# Tuning a minibinder against a DUF1028 protein

The target is a DUF1028 domain-containing protein from Enterobacteriaceae.

Target sequence: MTFSIVARCTTTGAIGAATATAGPAVGALVLHGASLAGAIATQAMTNPVAGLKATQWLQQGINARACLQMMLDEDEGRDLRQWIVIDSQGQSVDWTGGCCLPWCGSLSEENLAIAGNMLAGEQVIQAALLQIVGGDKLIIPFC

Starting binder: DDLERQALPFLRLILRLVALALGEEVEGPEPEFDPDDDDGIRIRAIFSAPDEEDGESFDFSVEVFARRQ

A model of the two together, with the target as the first chain:
């Protein structure tokens, strides 16, 4: 089970990321990010090299969608991966490979992306969205 | 300091979602902060989720970061 969130505060530009994973120490390989650039979560069959490269691309000003496309283009194992990416402008993207273990899914919205695999059901992702999107606003805890 | 205060609600959100997914409370040590991180503040902790009927528990790794402005 792995569950991750990346988000951006529209007021301060702060980038936040969080992950919870069952098992030892693998969570430290999930989250990548840099100040004023963005954040990435790489999970399921984690690809830390892709996370490091995407961080560099974000720091160079490459947007989240382009970063994800380059990650997918380079990675022959992409069907085993799950990724979320958010950039400094709040563009977010997500990828859940077809070989990810169920329940798995991801979503992305302006200033927010959420992903999970091996979850009990889609209600975990839905609950995360409800906690962050209060009515018609994003309620980001670090904002 | 201010970033630490801002990141803790994010950690609490994650723990609440984990508890919801498991149907049980999550316990663990006080999280440690990394004050030498030039890119911001990271909170890393290992929490135990109870499945104590068999004397088993399993660990969750939780990591949260936020960028200092």

Every structure and binding outcome here is a computed prediction, with no laboratory measurement behind it.

## Step 1: A21->N

Is A21->N better, worse or a tie?

Result: Better, by prediction. On the binder's helix, A21 touches only target V124. Asparagine keeps that contact, reaches target L119 and hydrogen-bonds to the backbone of target A120. That polar anchor, which alanine cannot supply, probably explains the gain. This variant becomes the reference.

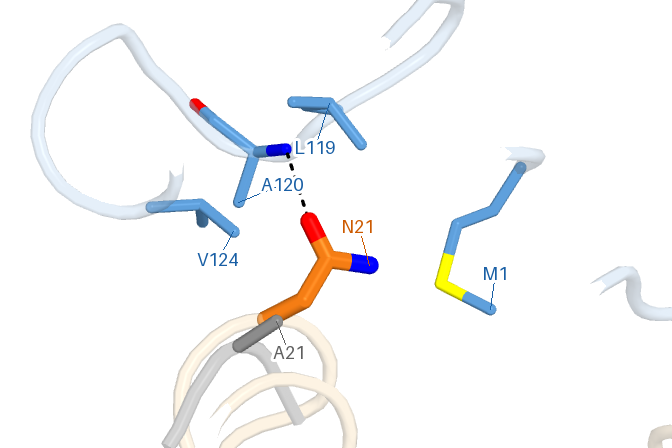
A21->N near target L119, A120 and V124, with the old side chain gray, the new one orange and the target's residues blue. The close-ups each come from a single predicted structure, whose polar contacts are dashed; some don't hold up in repeat predictions, and the text doesn't count them.

## Step 2: S61->V + F65->L + R68->Y

Is the S61->V + F65->L + R68->Y variant worth pursuing?

Result: Not for binding, which is predicted to stay about level. On the binder's pairing strand, L65 keeps the backbone bond to target A17 but gives up phenylalanine's packing against target A17, L31, H32 and A39. New contacts from V61 to target P24 and from Y68 to target F142 may compensate. The reference stays.

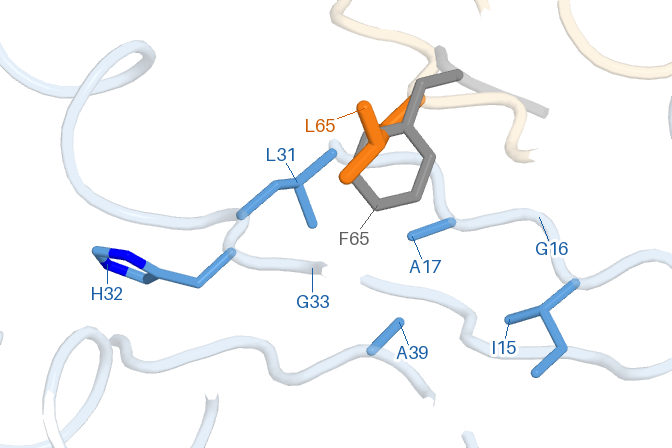
F65->L near target A17, L31, H32 and A39.

## Step 3: L20->I + N21->L

Is this binder improved by L20->I + N21->L?

Result: It appears not; predicted binding is far worse. The variant has no reliable pose, so its contacts cannot be read. Binder L20 only grazed the target, while N21 bonded to target A120 in a way leucine's side chain cannot. Losing that anchor is a plausible cause, though the isoleucine may contribute.

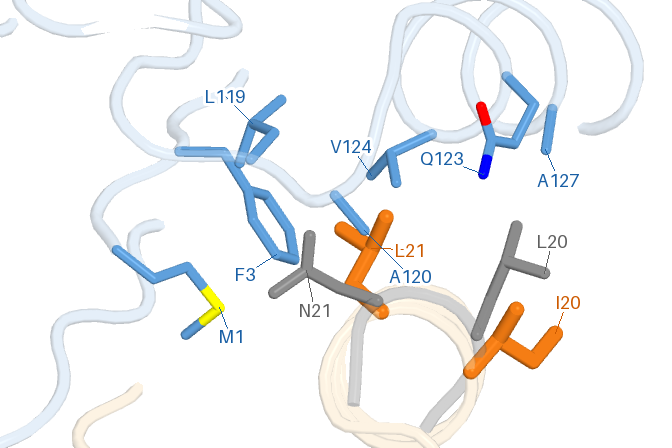
L20->I + N21->L laid onto the reference pose, near target A120, Q123 and V124.

## Step 4: N21->W + R67->F

Could N21->W + R67->F weaken the interaction?

Result: Yes, the prediction is weaker binding. W21 lies against target M1, L119 and V124, and F67 against target I15 and G33 through S35. However, the old side chains' hydrogen bonds to the backbone of target A120 and G33 are gone. Extra nonpolar surface seems a poor trade for them.

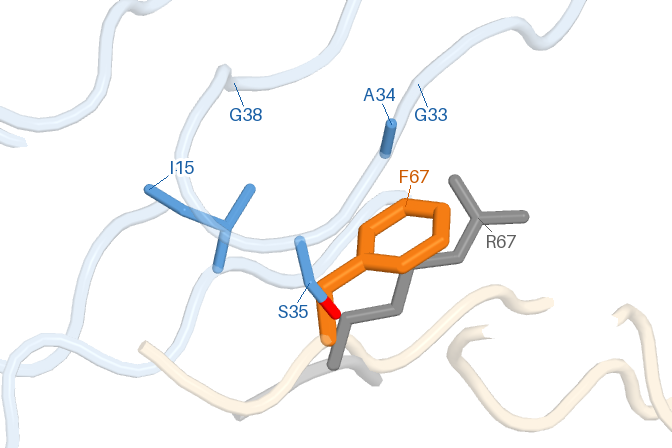
R67->F near target I15, G33, A34 and S35.

## Step 5: E63->Y + F65->V

Which tag fits E63->Y + F65->V: better, worse or tie?

Result: A predicted tie, so the reference stays. Y63 leaves target L31 for T19, G27 and A28, while V65 sheds the ring's packing. Both retain their backbone bonds, to target T19 and A17, which may matter more here than side-chain size.

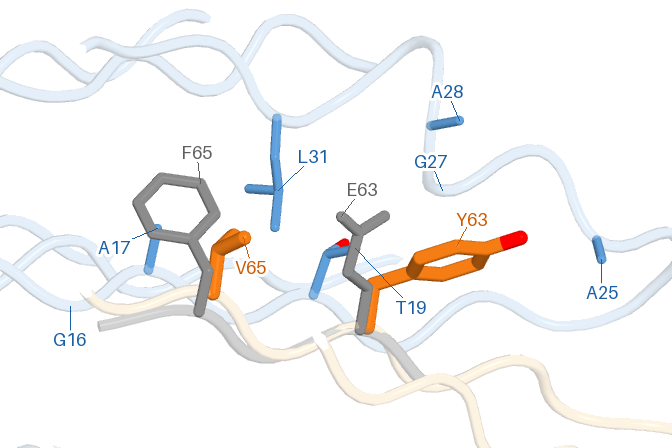
E63->Y + F65->V near target A17, T19, G27, A28 and L31.

## Step 6: Q6->W + A7->Y

Is Q6->W + A7->Y worth pursuing for binding?

Result: No, it is expected to bind worse. On the helix, W6 meets target F142 as glutamine did, and position 7 still has no lasting contact. Yet the binder shifts: D59, S61 and E63 lose their backbone pairing, and binder R42 pairs with target T21 instead. The local contacts do not explain the move.

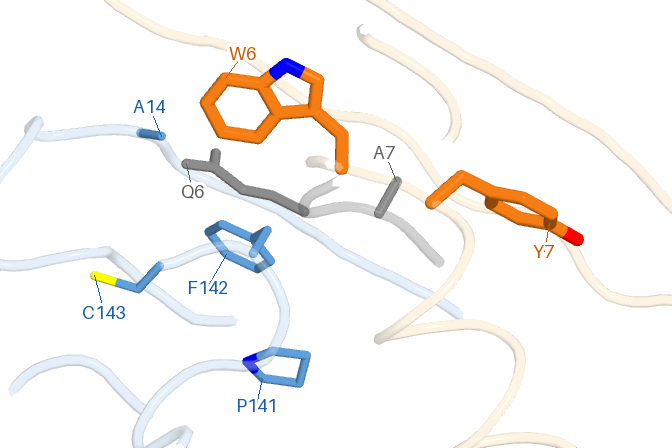
Q6->W + A7->Y near target P141 and F142.

## Step 7: V18->F + V62->Y

Do V18->F + V62->Y improve this binder?

Result: Apparently not; modelled binding worsens. The larger residues find no new partners, with F18 still against target M1 and F3, and Y62 against target A20. Meanwhile binder V64 loses target A18, and R67 loses its bond to target G33. The rings may crowd a spot that valines already fill.

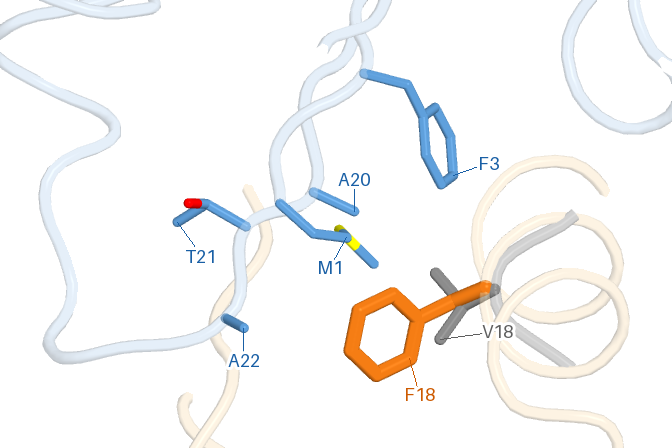
V18->F near target M1, F3 and A20.

## Step 8: L13->H + E63->Y

Could L13->H + E63->Y weaken the hold on the target?

Result: Yes, it is predicted to. Binder L13 rested on target Q131 and I132, whereas histidine only brushes Q131. The strand also slips by two residues, pairing position 63 with target A17 instead of T19. Y63 caused no such slip in step 5, which casts suspicion on H13, although the combination could be responsible.

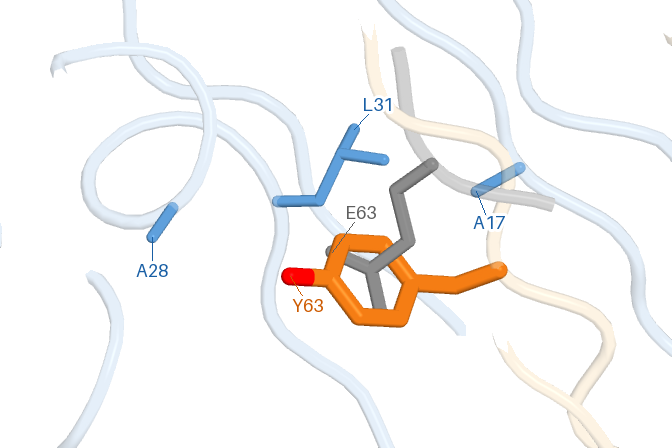
E63->Y near target A17, A28 and L31, with the old binder laid onto the new pose.

## Step 9: R16->S + L20->R + E63->K

Better, worse or tie for R16->S + L20->R + E63->K?

Result: Worse, as computed. On the helix, S16 preserves a hydrogen bond to target Q131, and R20 reaches target A127. But the strand slips again: K63 pairs with target A17, and binder D59 and S61 lose their backbone bonds. The altered pairing probably hurts, though no single substitution can be blamed.

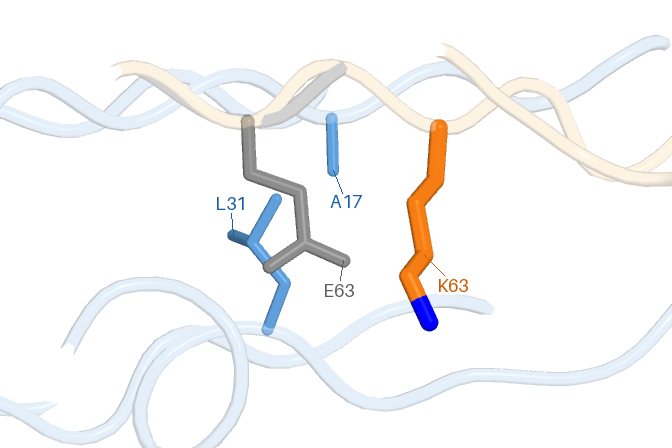
E63->K near target A17 and L31, with the old binder laid onto the new pose.

## Step 10: N21->D

Is the N21->D variant worth pursuing?

Result: Not for binding; the prediction is about the same. Aspartate resembles asparagine in shape and keeps both the bond to target A120 and the packing on target L119 and V124. The site seems to welcome a short hydrogen-bonding side chain, charged or neutral. The reference keeps N21.

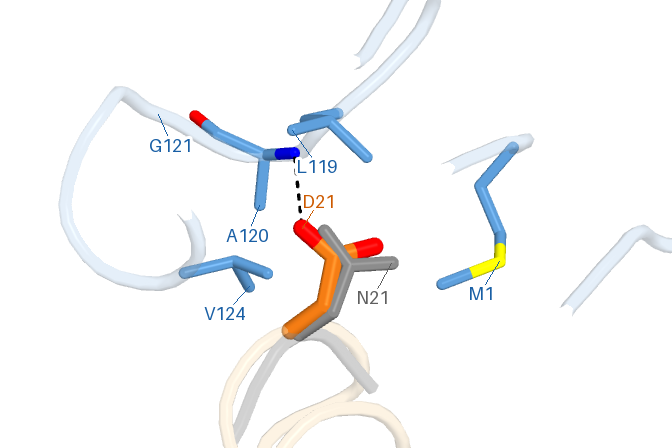
N21->D near target L119, A120 and V124.

## Step 11: I14->S

Is this binder improved by I14->S?

Result: It appears not; predicted binding hardly changes. Isoleucine on the helix touches target F3 and A18, while serine reaches only F3. Despite its nonpolar surroundings, this side chain seems to contribute little that its neighbours cannot cover. The reference keeps I14.

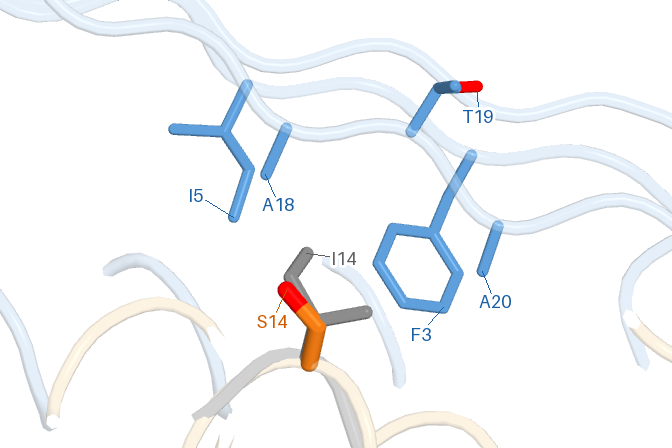
I14->S near target F3 and A18.

## Step 12: L20->E + N21->R

Could L20->E + N21->R weaken the interaction?

Result: Yes, and the predicted loss is large. No trustworthy pose emerges. Two long, charged residues may fit badly beside target L119, V124 and A127. As in step 3, the short anchor at binder position 21 is gone, but position 20 changes too, so the cause stays uncertain.

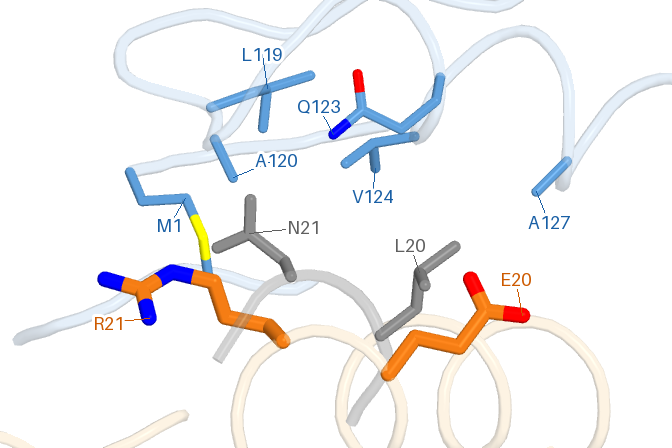
L20->E + N21->R near target L119, A120, V124 and A127.

## Step 13: Q6->R + F10->V + F60->L

Does Q6->R + F10->V + F60->L come out better, worse or tied?

Result: Roughly tied in the model, leaving the reference in place. On the helix, V10 keeps target P141 and F142 but loses the ring's reach to target I5 and G16 through A18. R6 adds target C143, and L60 settles against target M1 and T21, perhaps offsetting the loss.

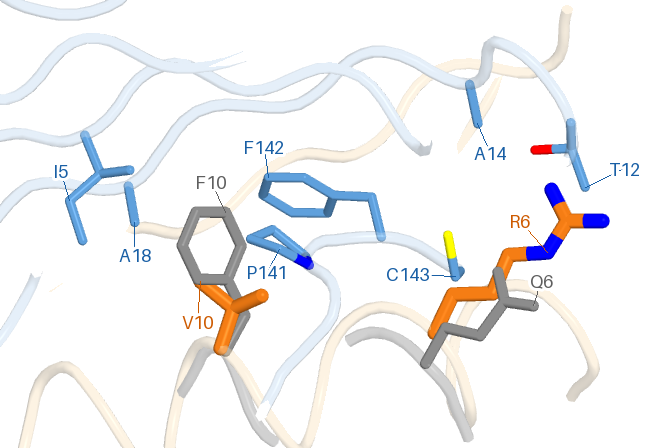
Q6->R + F10->V near target I5, A18, P141, F142 and C143.

## Step 14: R16->A + R67->Y

Is R16->A + R67->Y worth pursuing for binding?

Result: Yes, it is predicted to bind better, and it becomes the reference. Binder A16 gives up the hydrogen bond to target Q131. Y67 keeps arginine's backbone pairing with target I15 and its bond to target G33, while spreading its packing from target A34 to G33 and S35. Unlike phenylalanine in step 4, tyrosine offers both a ring and a hydroxyl. That is a plausible advantage, though neither substitution is tested alone.

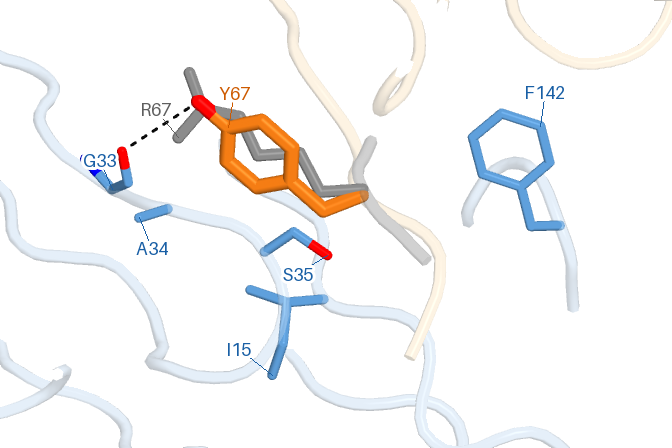
R67->Y near target I15, G33, A34 and S35.

## Step 15: F10->R + L13->V + L20->H

Does the binder benefit from F10->R + L13->V + L20->H?

Result: Seemingly not; computed binding worsens. R10 bonds to the backbone of target L138 and I140, abandoning the patch around target I5 and A18. The shorter V13 loses target I132 and I139, while H20 gains contact with target Q123 and V124. Since V10 also left that patch in step 13, the added charge or thinner packing at position 13 may be the problem.

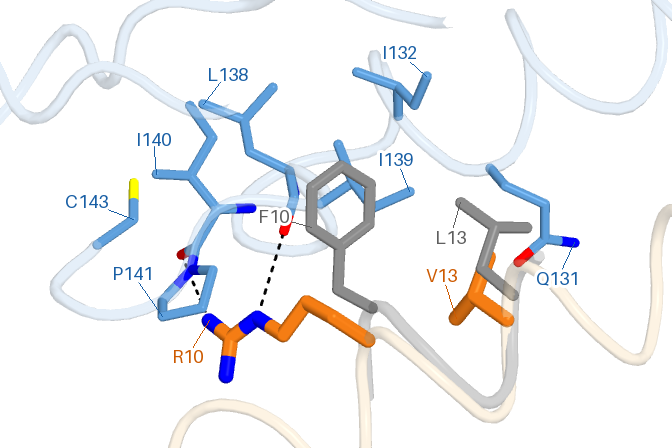
F10->R + L13->V near target Q131, I132, L138 and I140.

## Step 16: I14->W + E63->I

Might I14->W + E63->I weaken the interaction?

Result: Yes, weaker binding is expected. W14 extends well beyond target F3 and A18, reaching I5, T19 and A128, among others. But I63 lacks the backbone pairing with target T19 and glutamate's bond to target A28. The tryptophan may be wedging the strands apart, a reminder that more contact need not mean a better fit.

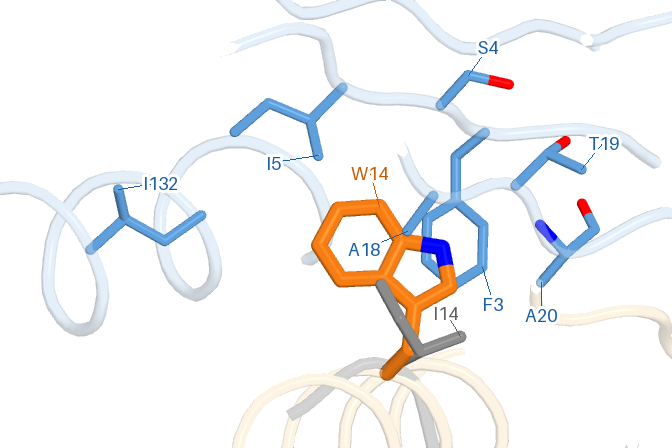
I14->W near target F3, I5, A18 and T19.

## Step 17: S61->Q + E63->D + F65->V

How should S61->Q + E63->D + F65->V be tagged: better, worse or tie?

Result: Better by prediction, making this the new reference. The three residues keep their backbone bonds to target T21, T19 and A17. Q61 adds contact with target G27, D63 rests on target T19 but drops the bond to A28, and V65 retains target A17 and L31 while releasing H32 and A39. Shorter side chains at 63 and 65 may seat the strand more comfortably, but the credit belongs to the set.

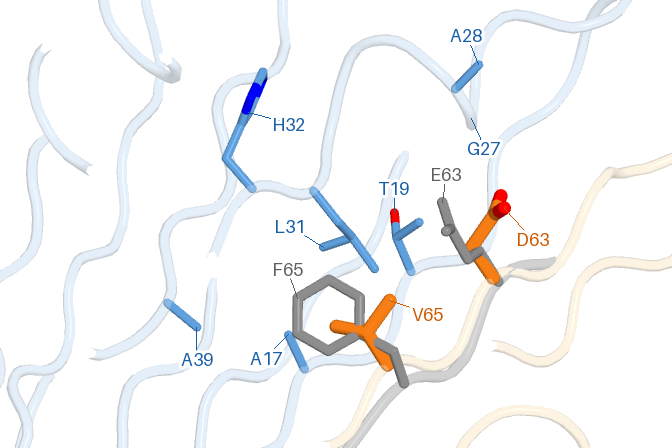
E63->D + F65->V near target A17, T19, A28 and L31.

## Step 18: A66->V + Q69->N

Is the A66->V + Q69->N variant worth pursuing?

Result: Yes, modelled binding improves, and both substitutions are kept. Binder A66 only skimmed target F142, whereas valine packs against it. At the binder's tip, N69 trades glutamine's contacts with target A14, I15, L36 and S88 for a hydrogen bond to the backbone of target T12. Either change could be helping.

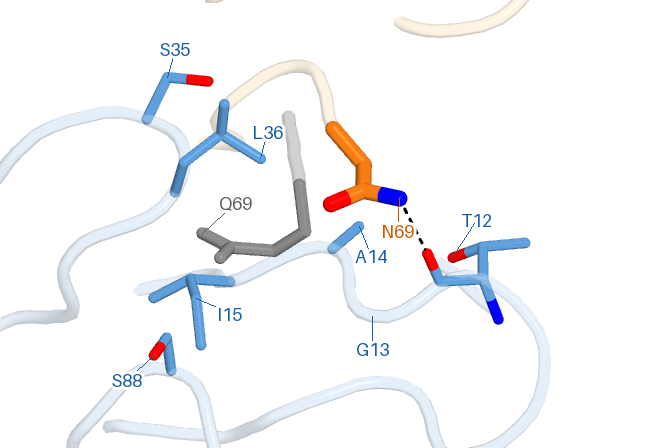
Q69->N near target T12, G13, L36 and S88.

## What this target wants

The best design comes from step 18 and carries R16->A + A21->N + S61->Q + E63->D + F65->V + A66->V + R67->Y + Q69->N. It is predicted to bind far better than the start, with a confidently modelled interface.

Final binder: DDLERQALPFLRLILALVALNLGEEVEGPEPEFDPDDDDGIRIRAIFSAPDEEDGESFDFQVDVVVYRN

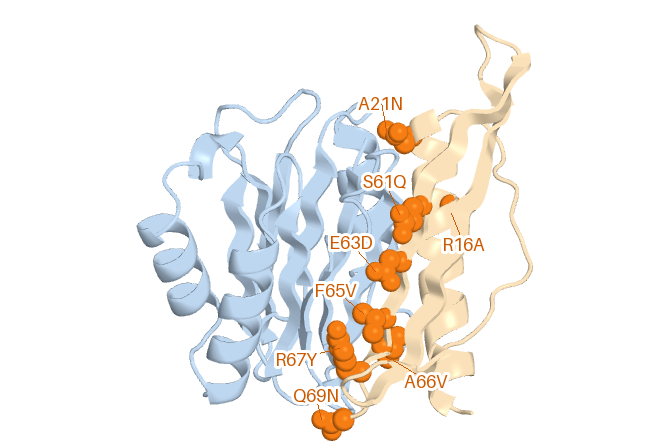
The final complex, with the target pale blue, the binder pale orange and side chains that differ from the start as orange spheres.

The predictions favor a strand that pairs binder positions 61, 63, 65 and 67 with the backbone of target T21, T19, A17 and I15. Its side chains have some freedom, and position 65 needs no aromatic ring. The best design uses compact valines at 62, 64, 65 and 66, with polar Q61 and D63.

On the helix, they favor nonpolar residues at binder positions 10, 13 and 17, covering target P141, I132 and F3. Around the edges, they favor side chains that hydrogen-bond to the target's backbone: asparagine or aspartate at 21 for target A120, and, on less direct evidence, tyrosine at 67 for target G33 and asparagine at 69 for target T12.

They disfavor combinations that put large rings at binder positions 14, 18 or 62, replace L13 with a smaller or polar residue, or disturb the strand pairing. The steepest predicted losses come from changing L20 while replacing N21 with leucine or arginine.